# A nanobody against a DsbA family protein

A tyrosine on a β-strand, its backbone open to hydrogen bonding, marks this site on a DsbA family protein from Alphaproteobacteria. Around it lie small hydrophobic side chains, the end of a helix and a glycine-containing loop. The binder is a 125-residue nanobody (VHH). All structures and binding outcomes here are computed, and none is measured.

Target sequence: MIPHLVYFADPMCSWCWGFSPAIDAIARSHPDLPIRLVLGGLRPFTETPMDEQAKAKTRQHWQHVEAASGQPFDYGFFDRESFVYDTEPAARAVVAARRLDAGHAFPLNRRIAHAFYAENRDVTDPNVLISLAAEEGLEAEAFAAVLNDDATREETLADFAVSQASGVTGFPTLVAGPAAENRADYVAVAIGFRQTEAVLEAVGQFLRNNAS

Starting nanobody: DVQLVESGGGLVQPGGSLRLSCAASGRISFGTPMGWFRQAPGKEREFVVAITGRIIIVDAVSLEGRFTISRDNAKNTVYLQINSLRPEDTAVYYCASAKGSDLRGARKPESYDYWGQGTLVTVSS

Modelled complex:
């Protein structure tokens, strides 16, 4: 198996939004290095709307991510009265893009995160997700059909299961593999948010160690 | 409770190799973090490498490729392969394990609940 990265993430995870510049930098610096996206399932199937305590905590959390990452946030999000923070639809939209054309998974993941955090759009709404997929070049009717396909729902659940079975309990998580001694093992590049320069250094070192 | 016993330490010449073993007496599940740390004379215990599930946790020293961790689940044993040994690798090497599967604390000694007695590696000058 050739060297590659596995990125465990969720498009509605604020630290993953903060981590976007690092992923972009890897793609630019190592265009031939494959990166697999695994949708980790931050809080799928949540049914309870955010109360004022949850909003206050989340607002403070976004402020920390903005300070650490420099990524833009639209705090108008917190004026919503009854938002249900269900992460499954957006994750499934990324899986749907992957099923249509694997090359669209990362662009749509990035686009959904930007729409949610920087544009205050409701990415739990299928119509918003279809519109974002169209902006990224996917045909809207084909995407909508795949988004609603039982196989897409099953693949999304399988991604969540892979994350859990790998011991991933938080996002972002970025690993590189295969490891030198055991081809089933991976080396951690980032466990949680890291600055872009540190991430690039870790990827570079992994590649030098595995360039036999 | 888990008991950990390291072995395989000794005196080696620079450029040599050693394989350290860490045998566990209790059950170690696949997701249980297992780590190697080392402590040189007069220095603090420092992280070398760890493994949990299929994920290997490293830092800059282990990224040089000289330190490789592996696990043999059938023998309930974790190994540390040390290649291209240098005098600065002289230290007592400790095996550790934790109850949880949280990757974020794997580099921190305080995240580990069980420790072995250590095995001394001496690299002659």
């Amino acid at each position: 198996m050739i060297p590659h990265l596995v990125y465990f993430a969720d498009p509605m995870c604020s630290w993953c939004w903060g981590f976007s510049p690092a992923i972009d930098a890897i793609a630019r610096s190592h265009p031939d290095l494959p990166i697999r996206l695994v949708l980790g399932g931050l809080r799928p199937f949540t049914e309870t709307p955010m109360d004022e305590q949850a909003k206050a905590k989340t607002r403070q959390h976004w402020q920390h991510v903005e300070a650490a990452s420099g990524q833009p946030f639209d705090y108008g999000f917190f004026d919503r009265e009854s938002f249900v923070y269900d992460t499954e639809p957006a994750a499934r939209a990324v899986v749907a893009a992957r099923r249509l054309d694997a090359g669209h998974a990362f662009p749509l993941n990035r686009r959904i995160a930007h729409a949610f955090y920087a544009e205050n759009r409701d990415v739990t709404d299928p119509n918003v997700l279809i519109s974002l997929a169209a902006e990224e070049g996917l045909e809207a009717e084909a995407f909508a059909a795949v988004l609603n396909d039982d196989a897409t729902r099953e693949e999304t659940l399988a991604d969540f299961a892979v994350s859990q079975a790998s011991g991933v309990t938080g996002f972002p998580t970025l690993v590189a593999g295969p490891a030198a001694e055991n081809r089933a093992d991976y080396v951690a590049v980032a466990i949680g948010f890291r600055q872009t320069e540190a991430v690039l250094e870790a990827v570079g070192q992994f590649l030098r160690n595995n360039a036999s | 409770d888990v008991q950990l016993v390291e072995s395989g330490g000794g005196l080696v010449q620079p450029g040599g190799s050693l394989r350290l073993s860490c045998a566990a007496s209790g059950r170690i599940s696949f997701g249980t973090p297992m780590g190697w740390f080392r402590q040189a004379p007069g220095k603090e215990r420092e992280f070398v490498v760890a493994i949990t599930g299929r994920i290997i946790i490293v830092d800059a020293v282990s990224l040089e490729g000289r330190f490789t961790i592996s696990r043999d689940n059938a023998k309930n044993t974790v190994y540390l392969q040390i290649n291209s040994l240098r005098p600065e690798d002289t230290a007592v090497y400790y095996c550790a394990s934790a109850k949880g599967s949280d990757l974020r604390g794997a580099r921190k000694p305080e995240s580990y609940d069980y420790w072995g007695q250590g095995t001394l590696v001496t690299v002659s000058s």

Numbering runs sequentially along each chain rather than by an antibody scheme, and all mutations are in the nanobody. At the start, its CDR2 residues R54 and I56 pair through their backbones with target Y186, and I56 also with A188. Nanobody I55 rests on target V175 and A188, V58 on V187, and both I57 and CDR3 residue L103 on I191. This sequence is the first lead.

## CDR2 and the Y186 strand

Predicted affinity for design 1, T52->I + R54->T + I55->Y, falls sharply. No reliable binding mode emerges. In the lead, T52 only grazes target S166, R54 lies against A184 and I55 fits against V175 and A188. A tyrosine ring may be too large for that last space, though the three mutations cannot be separated.

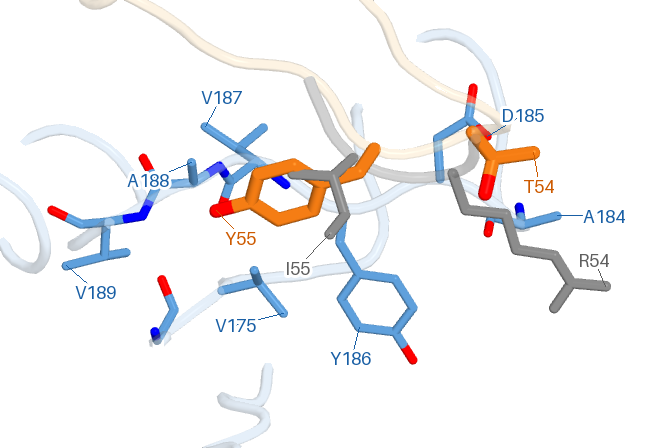
I55->Y and R54->T, overlaid on the earlier pose near target V175, A184, Y186 and A188, with old side chains gray, new ones orange and target residues blue. Dashes in these pictures mark polar contacts in a single prediction; the text goes by what most predictions agree on, which may be fewer bonds.

Under F30->S + G31->S, design 2, computed affinity holds about steady. In CDR1, F30 only brushes target A165, and neither serine makes a lasting contact, so the aromatic ring appears to contribute little. The lead is unchanged.

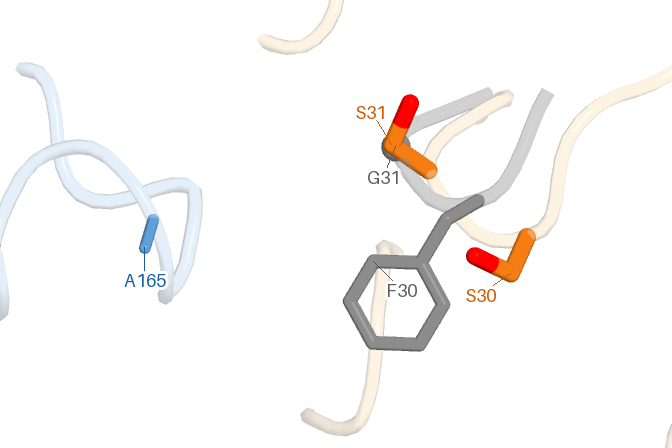
F30->S and G31->S beside target A165.

The predicted verdict on design 3, R54->T + S101->N + D102->N, is reduced binding. T54 keeps the backbone hydrogen bond to target Y186, which needs no particular side chain, but loses arginine's contact with A184. In CDR3, both asparagines stay at the fringe of target T169, like the residues they replace. The shorter side chain at 54 or the charge removed at 102 could account for the loss.

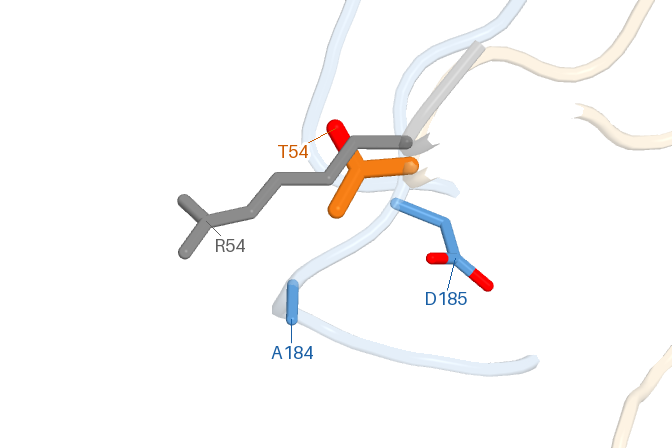
R54->T beside target A184 and D185.

Design 4, T52->K + G53->T + I56->S, is likely to be highly detrimental to binding relative to the current lead. Its position on the target is uncertain. I56 normally covers target D185 and V187 while its backbone pairs with the strand. Serine offers little nonpolar surface and favors strand geometry less, and the larger residues at 52 and 53 may crowd target S166 and D185.

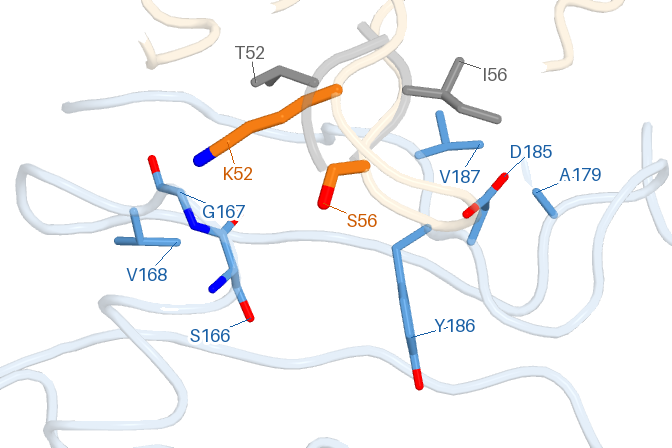
I56->S and T52->K, overlaid on the earlier pose near target S166, D185, Y186 and V187.

From what the model says, G53->S + V58->Y + R107->S, design 5, likely enhances binding. G53 merely skims target D185, whereas S53 settles against S166 at the helix end. Y58 takes over valine's contact with target V187, and position 107 has no stable contact before or after. The added contact at 53 is a plausible contributor, but it is not tested alone. All three mutations are carried forward.

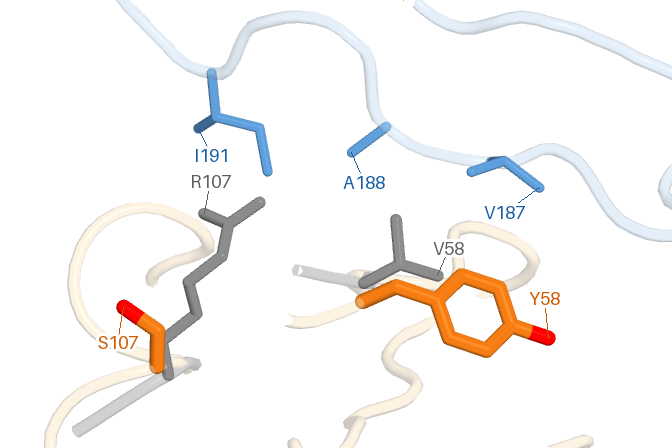
V58->Y and R107->S with target V187, A188 and I191.

## CDR3 and the G167–G170 loop

Assuming the binder acquires L103->F + R104->E, design 6, the complex is expected to be far less stable. The model cannot place it reliably. In the current lead, L103 sits against target V168 and I191, and R104 also reaches I191. A rigid ring may not fit where leucine does, while glutamate shortens the neighboring side chain and reverses its charge.

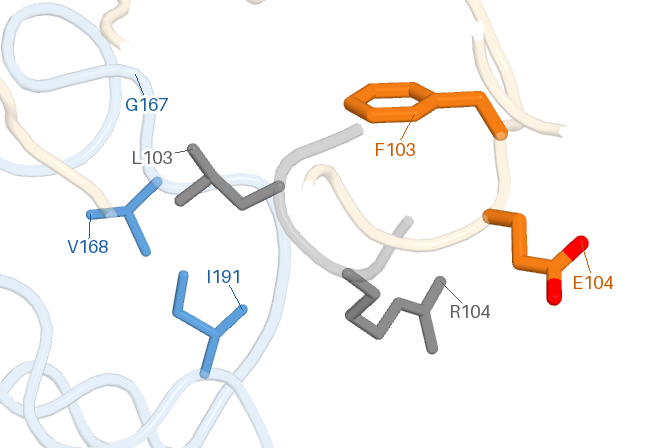
L103->F and R104->E, overlaid on the earlier pose near target G167, V168 and I191.

Predicted affinity for design 7, G31->S + G100->K, goes up. Neither position holds a target contact before or after, but others gain: S53 hydrogen-bonds to the backbone of target A165, D102 lies against T169, and L103 forms a backbone hydrogen bond with G167. Replacing flexible glycines may steady the loops, an indirect effect that the contacts cannot confirm. This design becomes the current lead.

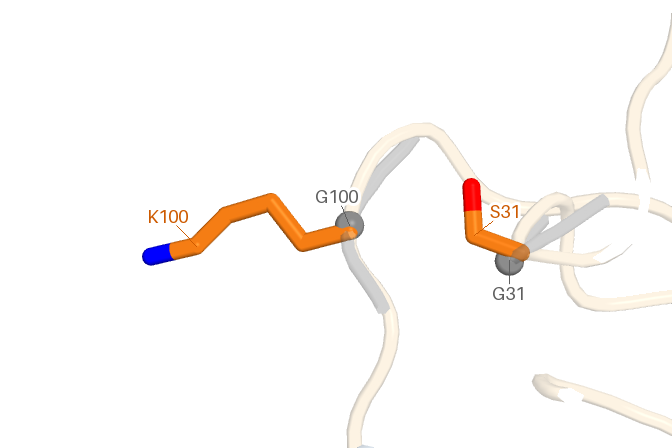
G31->S and G100->K, with the old binder overlaid on the new pose and no target residue close enough to draw.

Under Y58->M + D102->R + L103->E, design 8, modelled affinity drops steeply. No dependable pose remains. In the current lead, Y58 hydrogen-bonds to target E181, D102 hydrogen-bonds to T169, and L103 contacts G167, V168 and I191. Methionine lacks the hydroxyl, arginine reverses the charge at 102, and glutamate would put a carboxylate on a nonpolar patch, where shedding water is probably costly.

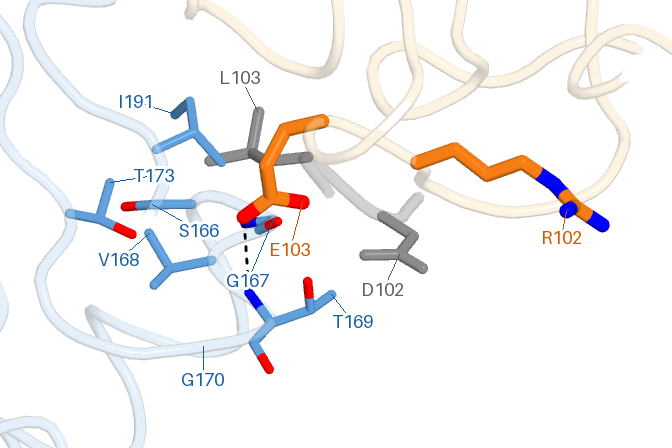
L103->E and D102->R with target G167, V168, T169 and I191.

The computed verdict on design 9, S53->Q + I56->M + L103->R, is greatly reduced binding. The pose is again unresolved. Glutamine may be too long to reproduce serine's bond to target A165, and methionine lacks the β-branching of I56, which pairs with Y186 and A188. Arginine brings charge to the target's V168 and I191 patch. Any of these could be responsible.

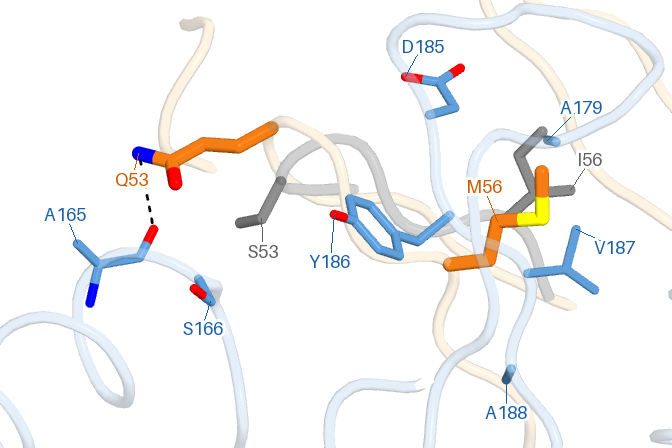
I56->M and S53->Q with target A165, S166, D185 and Y186.

Relative to the current lead, I57->R + R104->L, design 10, is likely very harmful to binding. It yields no trustworthy complex. Both original residues touch target I191, and R104 also hydrogen-bonds to T169, including its backbone. Leucine has no polar side-chain group for such bonding, and arginine at 57 sets a charge beside a hydrophobic residue. The two side-chain types do not appear interchangeable.

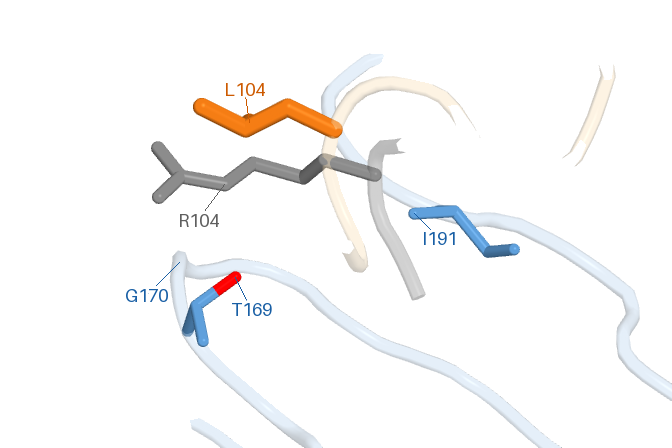
R104->L, overlaid on the earlier pose near target T169, G170 and I191.

## Contacts around S166 and T169

From what the model says, S53->I + I57->T, design 11, likely diminishes binding severely. The nanobody finds no well-defined placement. Isoleucine removes the hydroxyl suited to the backbone of target A165 and adds bulk beside S166. Threonine keeps the branching at 57 but offers less nonpolar surface to target I191.

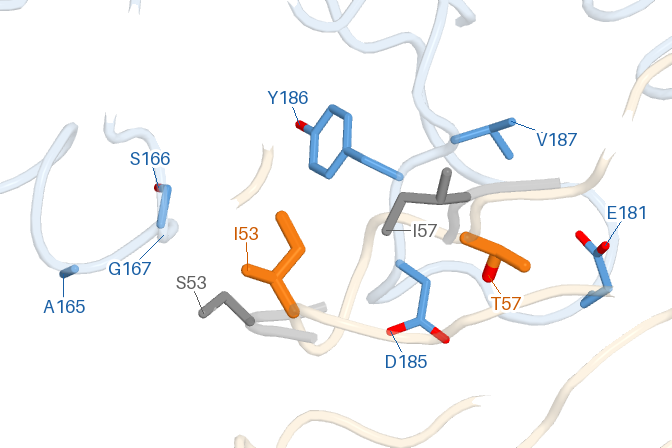
S53->I and I57->T, overlaid on the earlier pose near target A165, S166 and V187.

With I55->L + S101->D + R104->Y, design 12, the modelled complex is much less stable. The pose shifts. Y104 makes extensive contacts, including hydrogen bonds to the backbone of target F171, P172 and G192, while D101 stays peripheral. However, L55 leaves target V175 and A188 for D185 and takes up backbone pairing with Y186, which R54 loses. S53 lets go of the helix. CDR2 appears to slip out of register, and the new contacts do not compensate.

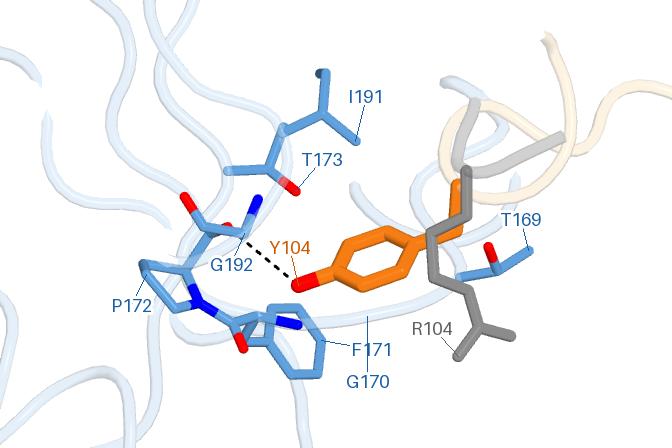
R104->Y with target T169, F171, P172, I191 and G192.

Predicted affinity for design 13, I55->L + D102->N, goes far down. The nanobody adopts a different pose, with L55 against target V6 and N102 away from T169. Both designs containing L55 dislodge it from target V175 and A188, suggesting that isoleucine's shape matters beyond its hydrophobicity, although neither isolates the mutation.

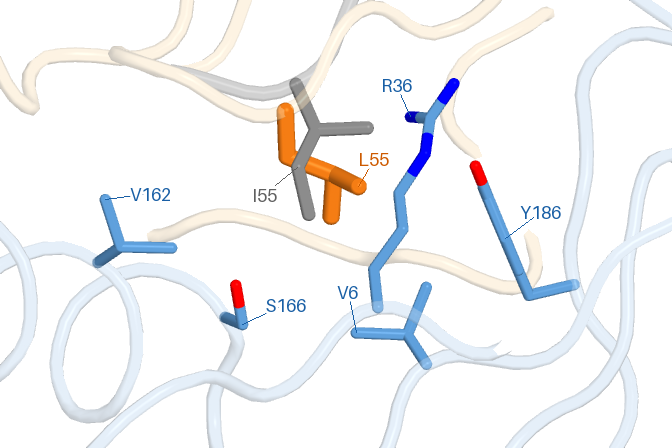
I55->L, with the old binder overlaid on the new pose, near target V6, S166 and Y186.

Under T52->V + L103->V, design 14, affinity is predicted to rise. V103 retains leucine's contacts with target G167, V168 and I191, including the backbone bond. V52 lightly touches S166 and G167, where T52 has no lasting contact. R104 gains contact with target G170 and loses its bond to the T169 backbone. The smaller residue at 103 may let CDR3 sit more snugly, though V52 could also contribute. Both mutations enter the current lead.

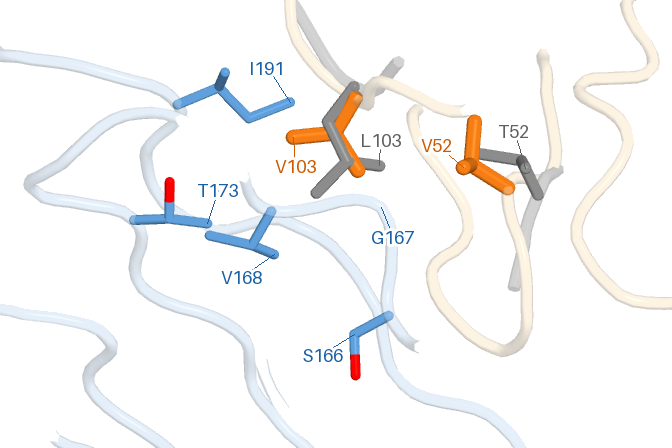
L103->V and T52->V with target S166, G167, V168 and I191.

For design 15, I51->N + S53->Y, the predicted verdict is weaker binding. N51 loses isoleucine's faint contact with target D185. Y53 lies against A165 and S166 but lacks serine's hydrogen bond, and a new bond from R54 to the backbone of target A184 does not offset the changes. A short hydroxyl side chain seems better matched to the helix end.

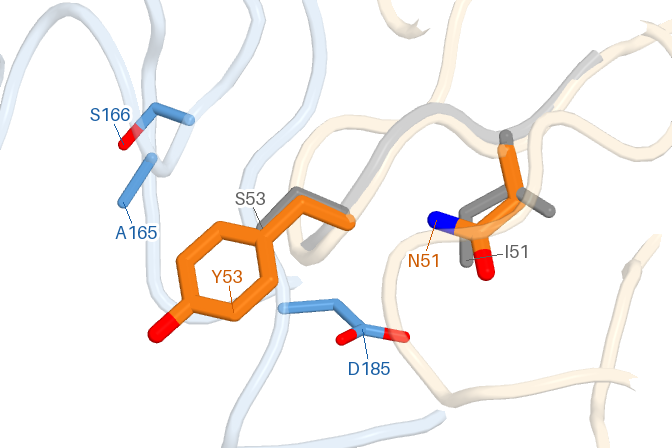
S53->Y and I51->N with target A165, S166 and D185.

Design 16, I51->R + D102->L, is likely detrimental to binding compared with the current lead. R51 forms a salt bridge with target D185, and nanobody V61 and E64 gain contacts with Q205 and V187, respectively. L102 touches target T169 without aspartate's hydrogen bond, and R104 loses both its bond to T169 and its contact with G170. The polar contacts around T169 may be worth more than the new ion pair.

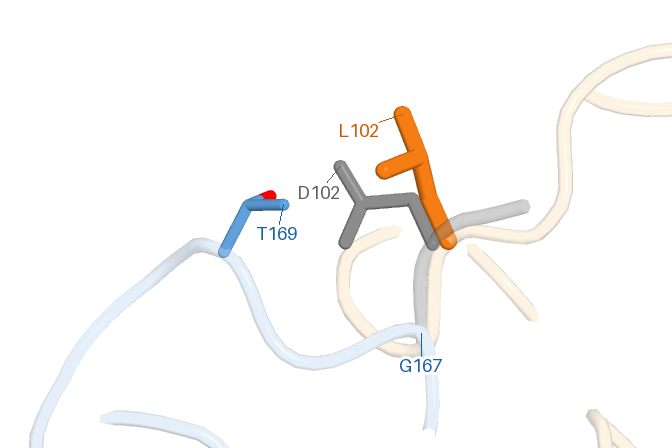
D102->L beside target G167 and T169.

Should the binder acquire S53->L + V103->E, design 17, the complex is expected to be far less stable. No convincing pose is found. Leucine cannot supply serine's side-chain bond to target A165, and glutamate again faces nonpolar V168 and I191. Both changes resemble ones in earlier unfavorable designs, and their shares of the loss are unknown.

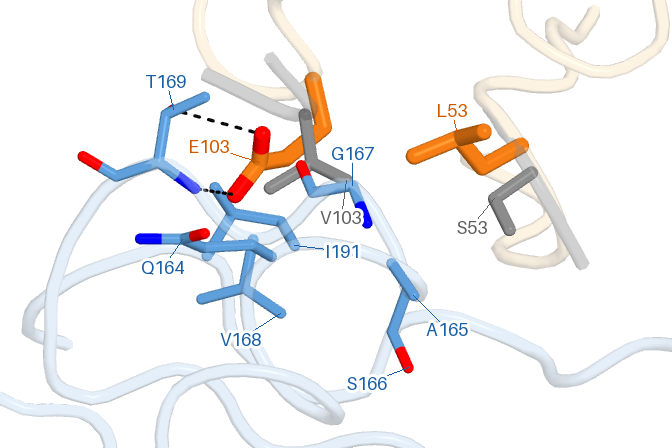
V103->E and S53->L with target A165, S166, V168 and I191.

## The interface as a whole

Design 14 is the best overall, with a confidently modelled interface and much stronger predicted binding than the start. It carries G31->S + T52->V + G53->S + V58->Y + G100->K + L103->V + R107->S.

Final nanobody: DVQLVESGGGLVQPGGSLRLSCAASGRISFSTPMGWFRQAPGKEREFVVAIVSRIIIYDAVSLEGRFTISRDNAKNTVYLQINSLRPEDTAVYYCASAKKSDVRGASKPESYDYWGQGTLVTVSS

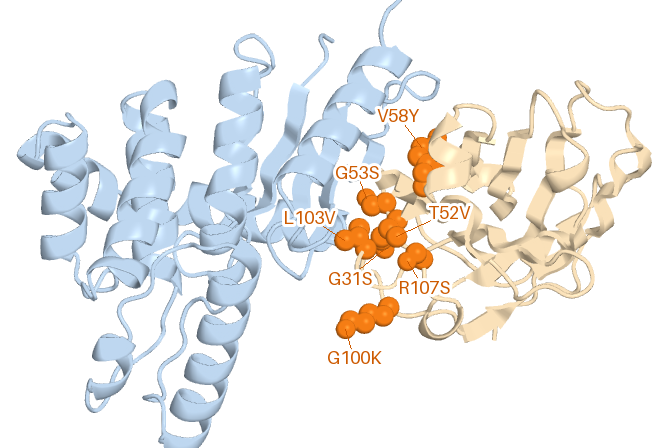
The final complex, with the target pale blue, the binder pale orange and side chains that differ from the start as orange spheres.

The predictions favor a CDR2 that pairs through the backbones of R54 and I56 with target Y186 and A188. Its three isoleucines supply branched nonpolar surface: I55 for target V175 and A188, I56 along D185, and I57 for I191. Valine or tyrosine at 58 covers target V187, and framework T68 hydrogen-bonds to E181. At 53, a small serine suits the helix end at target A165 and S166.

In CDR3, they favor a compact aliphatic residue at 103 against target G167, V168 and I191, flanked by D102 and R104 as hydrogen-bonding partners for T169. Non-glycine residues at 31 and 100 may help indirectly.

Because mutations are always tested in combination, the cautions are inferences. The predictions argue against charge or an aromatic ring at 103, bulky residues at 53, replacement of the isoleucines at 55 to 57, and replacement of D102 or R104. Extra contacts elsewhere bring no predicted gain when the strand pairing slips or the hydrogen bonds to target T169 are lost.